# Changes to a nanobody against a Nocardioides DUF7674 protein

The nanobody covers a largely helical surface on a DUF7674 domain-containing protein from Nocardioides. Tyrosine, leucine, valine and methionine side chains form a hydrophobic patch there, accompanied by acidic residues and a C-terminal loop.

Target sequence: MTVEADLTNRLVSEASELKLLLDAHLEDQEGEILPYLFMGDVASWLDEQSRKQPERASAIARWLEGEFAEGDFDVRNLIDVGIVEMLPALPDGAPVLDLLGPELRARAEVAGLMS

Starting nanobody: EVQLVESGGGVVQPGGSLRLSCAASGFTFKYANLYWYRQAAGIERELIASINYKGAPRYVDSVKGRFTISRDNSENTMYLQMNSLRAEDTGLYYCAAADMADRYYSSRDGEQYWGQGTLVTVSS

Predicted starting complex, target first:
């Protein structure tokens, strides 16, 4: 199992709500996890949750910050490119971008989401 | 073989407009994040606009409101509409891509694929 697939599985364990997204992804991709595509769906889900269940979204954002801070390059790249780059830019993204910890907020600034 | 081919560069007066195109082949365009970079003489290449595979555009402050990025997945082509051009917009413009459906994708060396660049000169 790649570190990208491992992170994906750990994220779904952390947020069991994502099981339906993972099941749909597996159906679309003939039983394979394509981690960067799946994380794009996670980004959309997190944005939605930042408005509907902000405490839950905040908890997941904190979990992602921790994984990013402690992760190797491949883990960091999956979170940065797969999730952060897929978040909505300001102004629409204000609820979810406000939940990002300092390292992921710095990545959002590099990606042009804060401008 | 992956190819990104920019076109549409040229010489234009300040206040004028240009439209750049980036024709792509050899990867899964509809699942690619796409980027426009600009390089002025003596300066490192800078990201100026991007559009992710879900169609959401991003811009840096210096071009926001003047430039519009777009993509046409049926033609495997990305565009940059540049309006209200200024002398400081002069430079070599590159398209770049990262294929999110590539199971071997890694950004260790920057964006995955790059074009050759097209020159834009804004002068009176």
């Amino acid at each position: 199992m790649t570190v990208e697939a491992d992170l994906t599985n750990r994220l779904v364990s952390e947020a069991s709500e994502l099981k339906l997204l993972l099941d749909a992804h597996l159906e679309d991709q003939e039983g394979e996890i394509l981690p960067y595509l799946f994380m794009g769906d996670v980004a959309s889900w997190l944005d939605e949750q930042s408005r509907k269940q902000p405490e839950r979204a905040s908890a997941i954002a904190r979990w992602l910050e921790g994984e990013f801070a402690e992760g190797d390059f491949d883990v960091r790249n999956l979170i940065d490119v797969g999730i952060v780059e897929m978040l909505p830019a300001l102004p629409d993204g204000a609820p979810v971008l406000d939940l990002l910890g300092p390292e992921l907020r710095a990545r959002a600034e590099v990606a042009g989401l804060m401008s | 073989e992956v190819q990104l081919v920019e076109s549409g560069g040229g010489v234009v007066q300040p206040g004028g407009s240009l439209r750049l195109s980036c024709a792509a082949s050899g990867f899964t365009f509809k699942y690619a994040n796409l980027y426009w970079y600009r390089q002025a003489a003596g300066i490192e290449r800078e990201l100026i606009a991007s559009i992710n595979y879900k169609g959401a555009p991003r811009y840096v402050d210096s071009v926001k409101g003047r430039f519009t990025i777009s993509r046409d997945n049926s033609e495997n082509t990305m565009y940059l509409q540049m309006n209200s051009l200024r002398a400081e917009d002069t430079g070599l413009y590159y398209c770049a891509a990262a294929d999110m459906a590539d199971r071997y994708y890694s950004s260790r060396d920057g964006e995955q694929y790059w074009g050759q660049g097209t020159l834009v000169t804004v002068s009176s």

All structures and outcomes here are computed, so the rankings reflect predictions and not measured affinities. Numbering is sequential along each chain and follows no antibody scheme. Each mutant is built from and compared with the parent, the best design so far.

## M100P/R108D

In the nanobody's CDR3, Met100 rests against target Tyr36 and Val81, while Arg108 contacts target Phe73 and pairs with Asp74. M100P/R108D is predicted to bind far more loosely than the parent and is discarded. The model cannot place this mutant reliably. Proline may distort the loop and aspartate may repel target Asp74, but their effects cannot be separated.

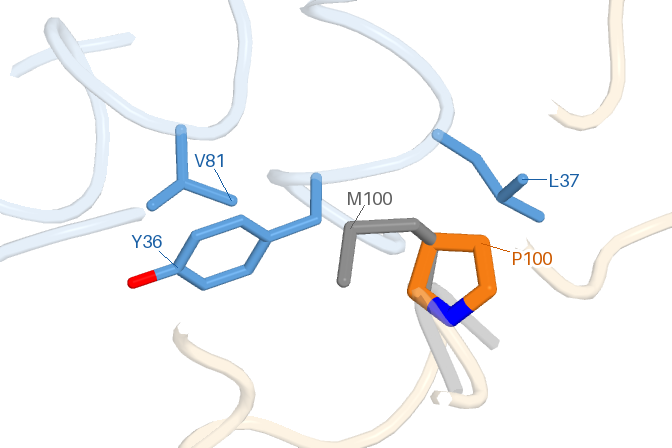
M100P near target Tyr36, Leu37 and Val81, with the old side chain gray, the new one orange and target residues blue. These views use one predicted model apiece and draw its polar contacts as dashes; the discussion ignores those that don't recur across predictions.

## Y53S

Tyr53 in CDR2 lies against target Leu37 and Met86 and hydrogen-bonds to the Leu37 backbone. The prediction for Y53S is poorer binding, so the parent stands. Serine only grazes target Met86, and binder Met100 loses contact with target Val81. The small polar side chain probably leaves hydrophobic surface uncovered.

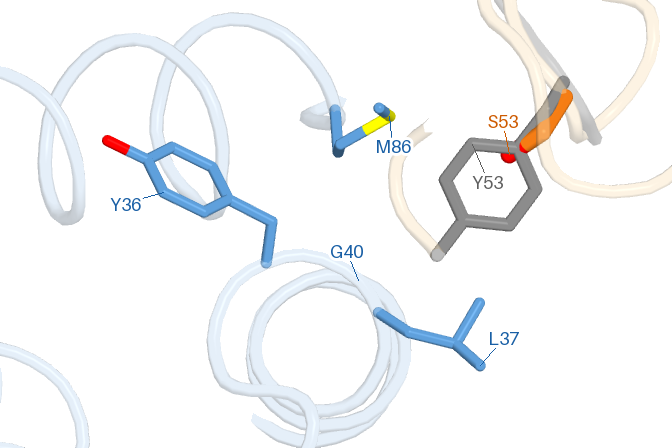
Y53S with target Tyr36, Leu37, Gly40 and Met86.

## Y31R

Tyr31 in CDR1 leans on target Leu37. In the modelled complex, Y31R binds about as favorably as the parent and is not adopted. Arginine keeps the contact, and binder Asn52 gains a hydrogen bond to the target Glu85 backbone. Arginine's aliphatic stem apparently substitutes for the ring.

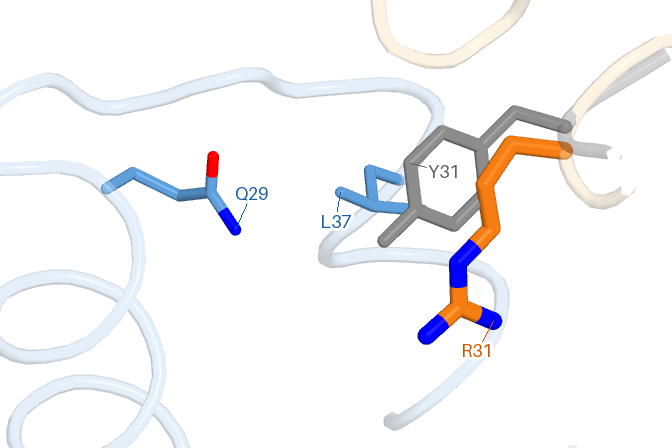
Y31R with target Gln29 and Leu37.

## Y105I

Tyr105 in CDR3 sits against target Tyr36. Predicted binding after Y105I is far better than that of the parent, and this mutant replaces it. Isoleucine preserves the packing while its backbone hydrogen-bonds to target Asn77. Binder Met100 gains a backbone-to-backbone hydrogen bond with target Leu37, and binder Tyr104 bonds to target Asp74, although binder Ser107 and Arg108 lose polar contacts. The smaller, branched side chain may let the loop settle more snugly.

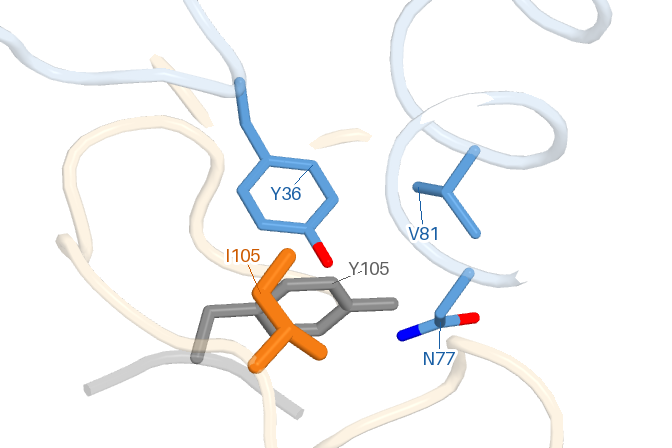
Y105I with target Tyr36, Asn77 and Val81.

## Y53W/A101F

Binder Tyr53 covers target Leu37 and Met86, whereas Ala101 in CDR3 scarcely reaches target Leu34 and Leu37. Y53W/A101F is expected to bind much more loosely than the parent and is dropped. Both new rings pack against those same residues, but position 53 loses its hydrogen bond, and binder Arg108 approaches the like-charged target Arg107. Added bulk may shift the loops, though neither change can be blamed alone.

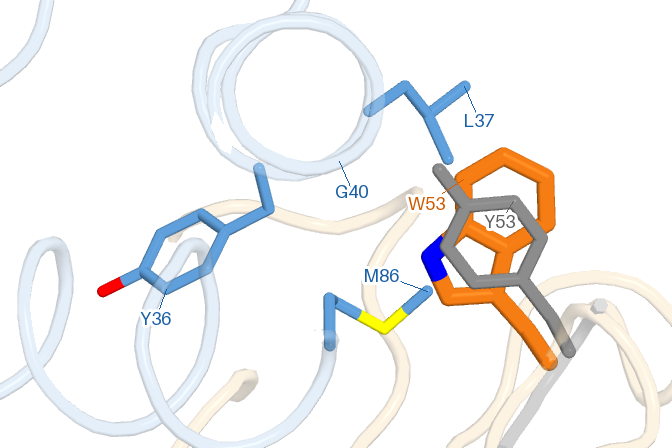
Y53W with target Tyr36, Leu37, Gly40 and Met86.

## Y53N

Y53N puts a short amide in place of the binder ring that spans target Leu37 and Met86. The computed result is poorer binding, and tyrosine stays. Asparagine merely brushes both residues, suggesting, as with serine, that a small polar group cannot replace hydrophobic packing.

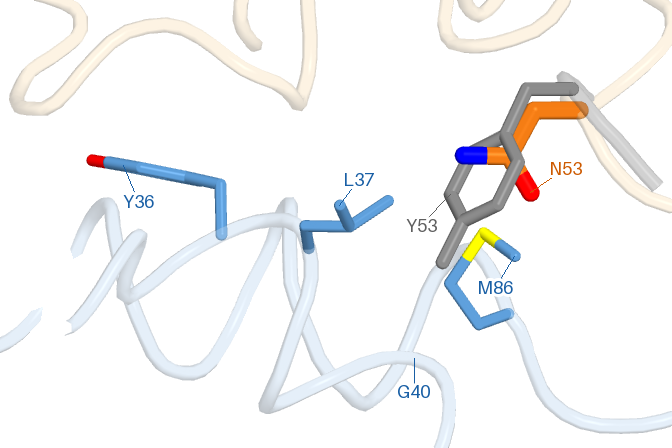
Y53N with target Tyr36, Leu37, Gly40 and Met86.

## Y59Q

Tyr59 in CDR2 hydrogen-bonds through its backbone to target Ser115. In the model, Y59Q binds about as well as the parent, which is retained. Glutamine makes only glancing contact with target Gly112 and Ser115, so the original bond probably contributes little.

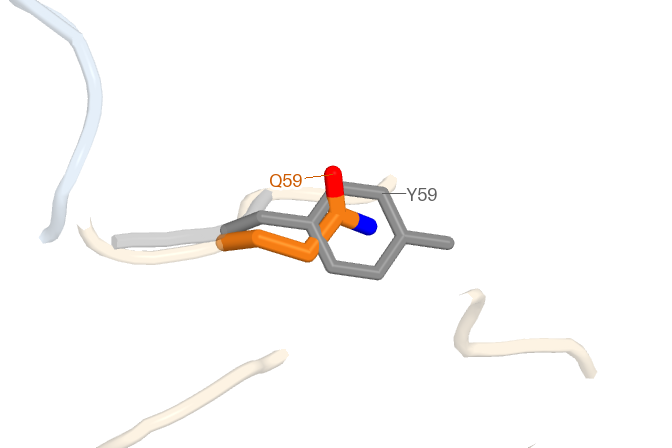
Y59Q, with no target residue close enough to be drawn.

## A101S/E111G

In CDR3, Ala101 lightly touches target Leu34 and Leu37, while Glu111 has no stable target contact. Computed binding after A101S/E111G is better than that of the parent, and both changes are carried forward. Serine rests on target Leu37, while glycine has no steady partner. Binder Asn33 gains a hydrogen bond to target Glu85, and binder Met100 reaches target Met86. Closer packing or less negative charge near an acidic target could explain the gain, but neither change is tested alone.

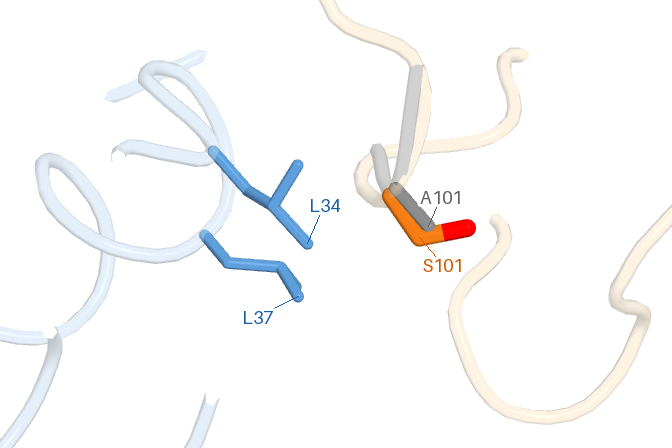
A101S with target Leu34 and Leu37.

## N33I

Asn33 in CDR1 now hydrogen-bonds to target Glu85. The model flags N33I as probably far looser than the parent, and it is rejected. Isoleucine contacts target Met86, but binder Met100 no longer does, and binder Lys64 and Tyr104 also lose contacts. Nonpolar packing seems a poor exchange for a hydrogen-bond donor beside the carboxylate.

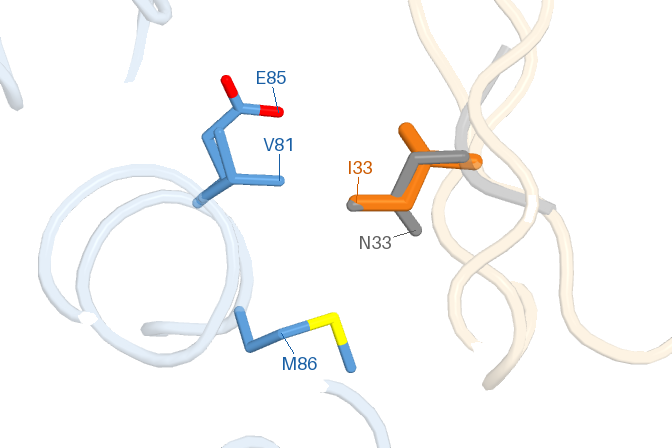
N33I with target Val81, Glu85 and Met86.

## M100W

Binder Met100 nestles among target Tyr36, Val81 and Met86, its backbone bonded to that of Leu37. The predicted verdict on M100W is much poorer binding, so methionine remains. Tryptophan keeps only the Tyr36 and Val81 contacts, and binder Asn33 and Tyr35 both lose hydrogen bonds to target Glu85. The rigid indole probably pushes neighboring groups out of alignment.

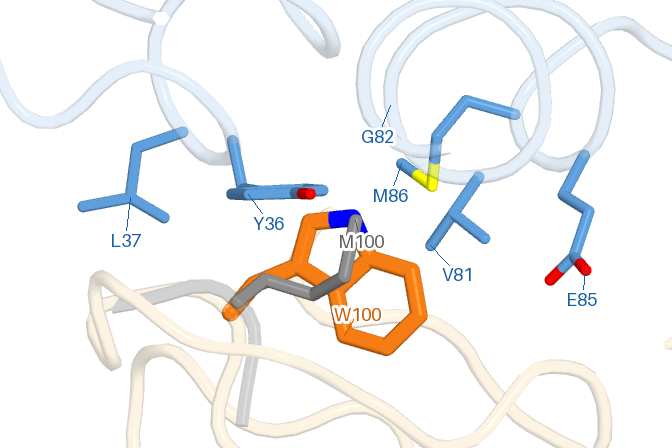
M100W with target Tyr36, Leu37, Val81, Glu85 and Met86.

## R58K

Arg58 in CDR2 hydrogen-bonds to the backbone of target Glu85 and Leu87 and lies along Gly112 and Leu113. In the computed complex, R58K binds less favorably than the parent and is set aside. Lysine holds only target Glu85 and Leu113, and binder Asn33 loses its hydrogen bond. Since charge is conserved, the likely loss is the guanidinium group's ability to bridge backbone carbonyls.

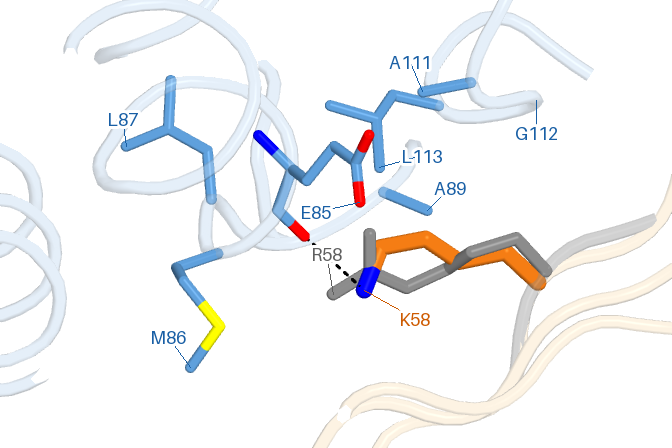
R58K with target Glu85, Leu87, Gly112 and Leu113.

## Q112R

Gln112 in CDR3 has no persistent contact with the target. Modelled binding after Q112R is better than that of the parent, and the change is kept. Arginine forms a salt bridge with target Glu85 and a hydrogen bond with Asn77. Binder Tyr104 and Ser107 gain packing on target Glu4 and Phe73, respectively, while some contacts elsewhere lapse. A longer, positive side chain plausibly suits this acidic site.

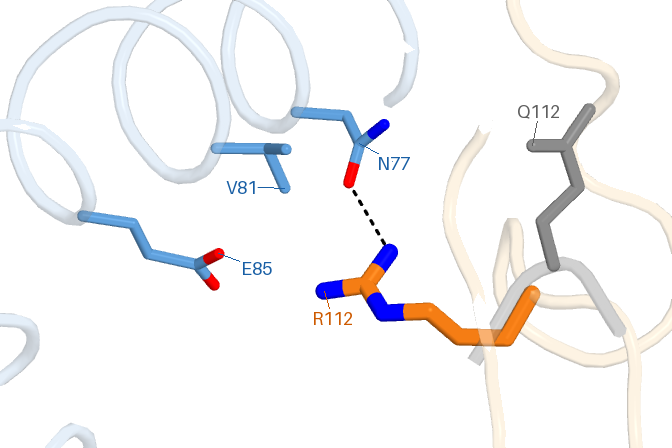
Q112R with target Asn77, Val81 and Glu85.

## N52M/Y104L

Asn52 in CDR2 bonds to the target Glu85 backbone and touches Met86, while Tyr104 in CDR3 rests on target Glu4. N52M/Y104L is predicted to bind far more weakly than the parent and goes no further. Methionine packs against target Glu85 and Met86 without the hydrogen bond, and leucine hardly reaches Glu4. Binder Asn33 and Arg112 also lose hydrogen bonds. A disrupted polar network is the likely cause, although each change's share is unknown.

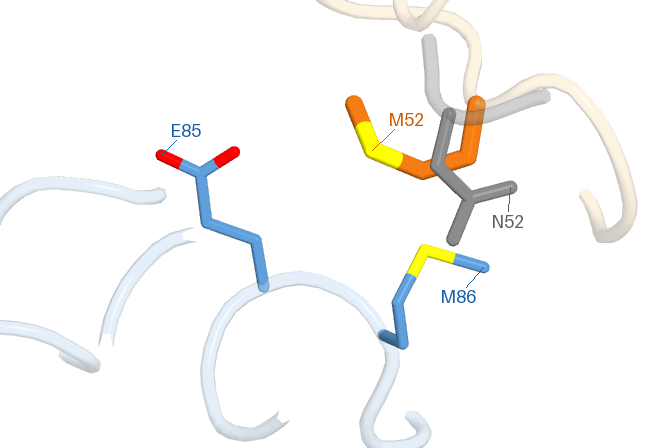
N52M with target Glu85 and Met86.

## Y53I

In this parent, binder Tyr53 contacts target Leu37 and Met86 without a hydrogen bond. In the modelled complex, Y53I binds about as favorably as the parent, so tyrosine is retained. Isoleucine keeps only the Met86 contact, while binder Met100 regains target Met86 and binder Asn33 bonds to the target Val81 backbone. Hydrophobic character appears to matter more here than aromaticity.

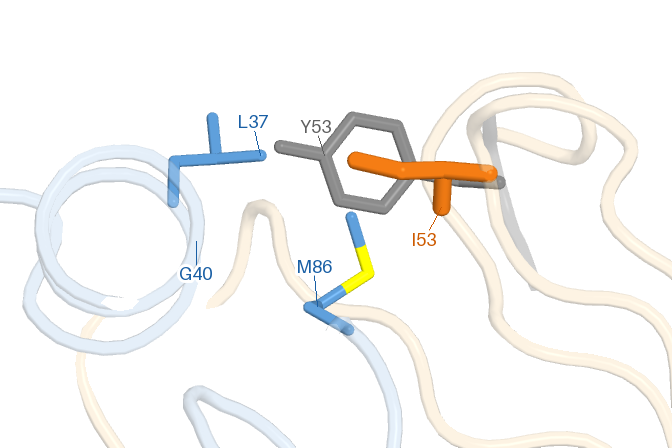
Y53I with target Leu37, Gly40 and Met86.

## N33D

Binder Asn33 donates a hydrogen bond to target Glu85. Predicted binding after N33D is far worse than that of the parent, which stands. Aspartate places a negative charge beside that glutamate, and binder Asn52 and Arg112 lose hydrogen bonds. With shape nearly unchanged, repulsion and the missing donor are the probable causes.

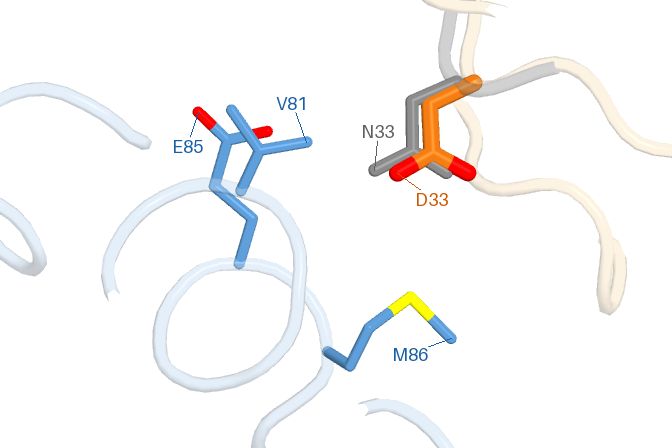
N33D with target Val81, Glu85 and Met86.

## S50W/M100Y

Ser50 in CDR2 skims target Ala111, while binder Met100 engages target Tyr36, Leu37 and Val81. The prediction for S50W/M100Y is much poorer binding, and neither change is kept. Tryptophan reaches target Gly112, and tyrosine adds packing on target Met86 and a bond to the Val81 backbone. However, binder Asn33, Asn52 and Arg58 all lose hydrogen bonds to target Glu85. Either ring, or both, may gain contact at that network's expense.

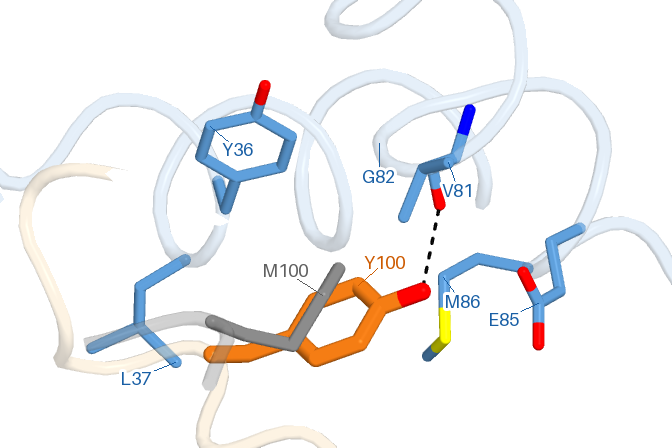
M100Y with target Tyr36, Leu37, Val81, Glu85 and Met86.

## A101S/Y105I/E111G/Q112R

The best design overall carries A101S/Y105I/E111G/Q112R. Its interface is modelled with confidence, and its predicted binding is far better than that of the starting nanobody.

Final sequence: EVQLVESGGGVVQPGGSLRLSCAASGFTFKYANLYWYRQAAGIERELIASINYKGAPRYVDSVKGRFTISRDNSENTMYLQMNSLRAEDTGLYYCAAADMSDRYISSRDGGRYWGQGTLVTVSS

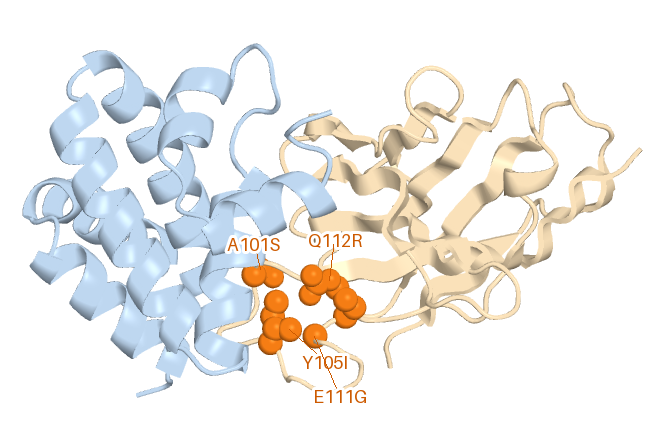
The final complex, with the target pale blue, the binder pale orange and side chains that differ from the start as orange spheres.

The predictions favor a binder that surrounds target Glu85 with hydrogen-bond donors and positive charge. Binder Asn33, Tyr35 and Arg112 engage its side chain, while Asn52 and Arg58 hold its backbone. Over the hydrophobic patch of target Tyr36, Leu37, Val81 and Met86, they favor flexible methionine at binder position 100, compact isoleucine at 105, and tyrosine or isoleucine at 53. Binder Ser101 and Gly111 are supported only as a pair, and positions 31 and 59 tolerate the changes tried.

The predictions disfavor an acidic or nonpolar residue at binder position 33, small polar residues at 53, lysine at 58, and added aromatic bulk, most clearly tryptophan at 100, that costs hydrogen bonds to target Glu85.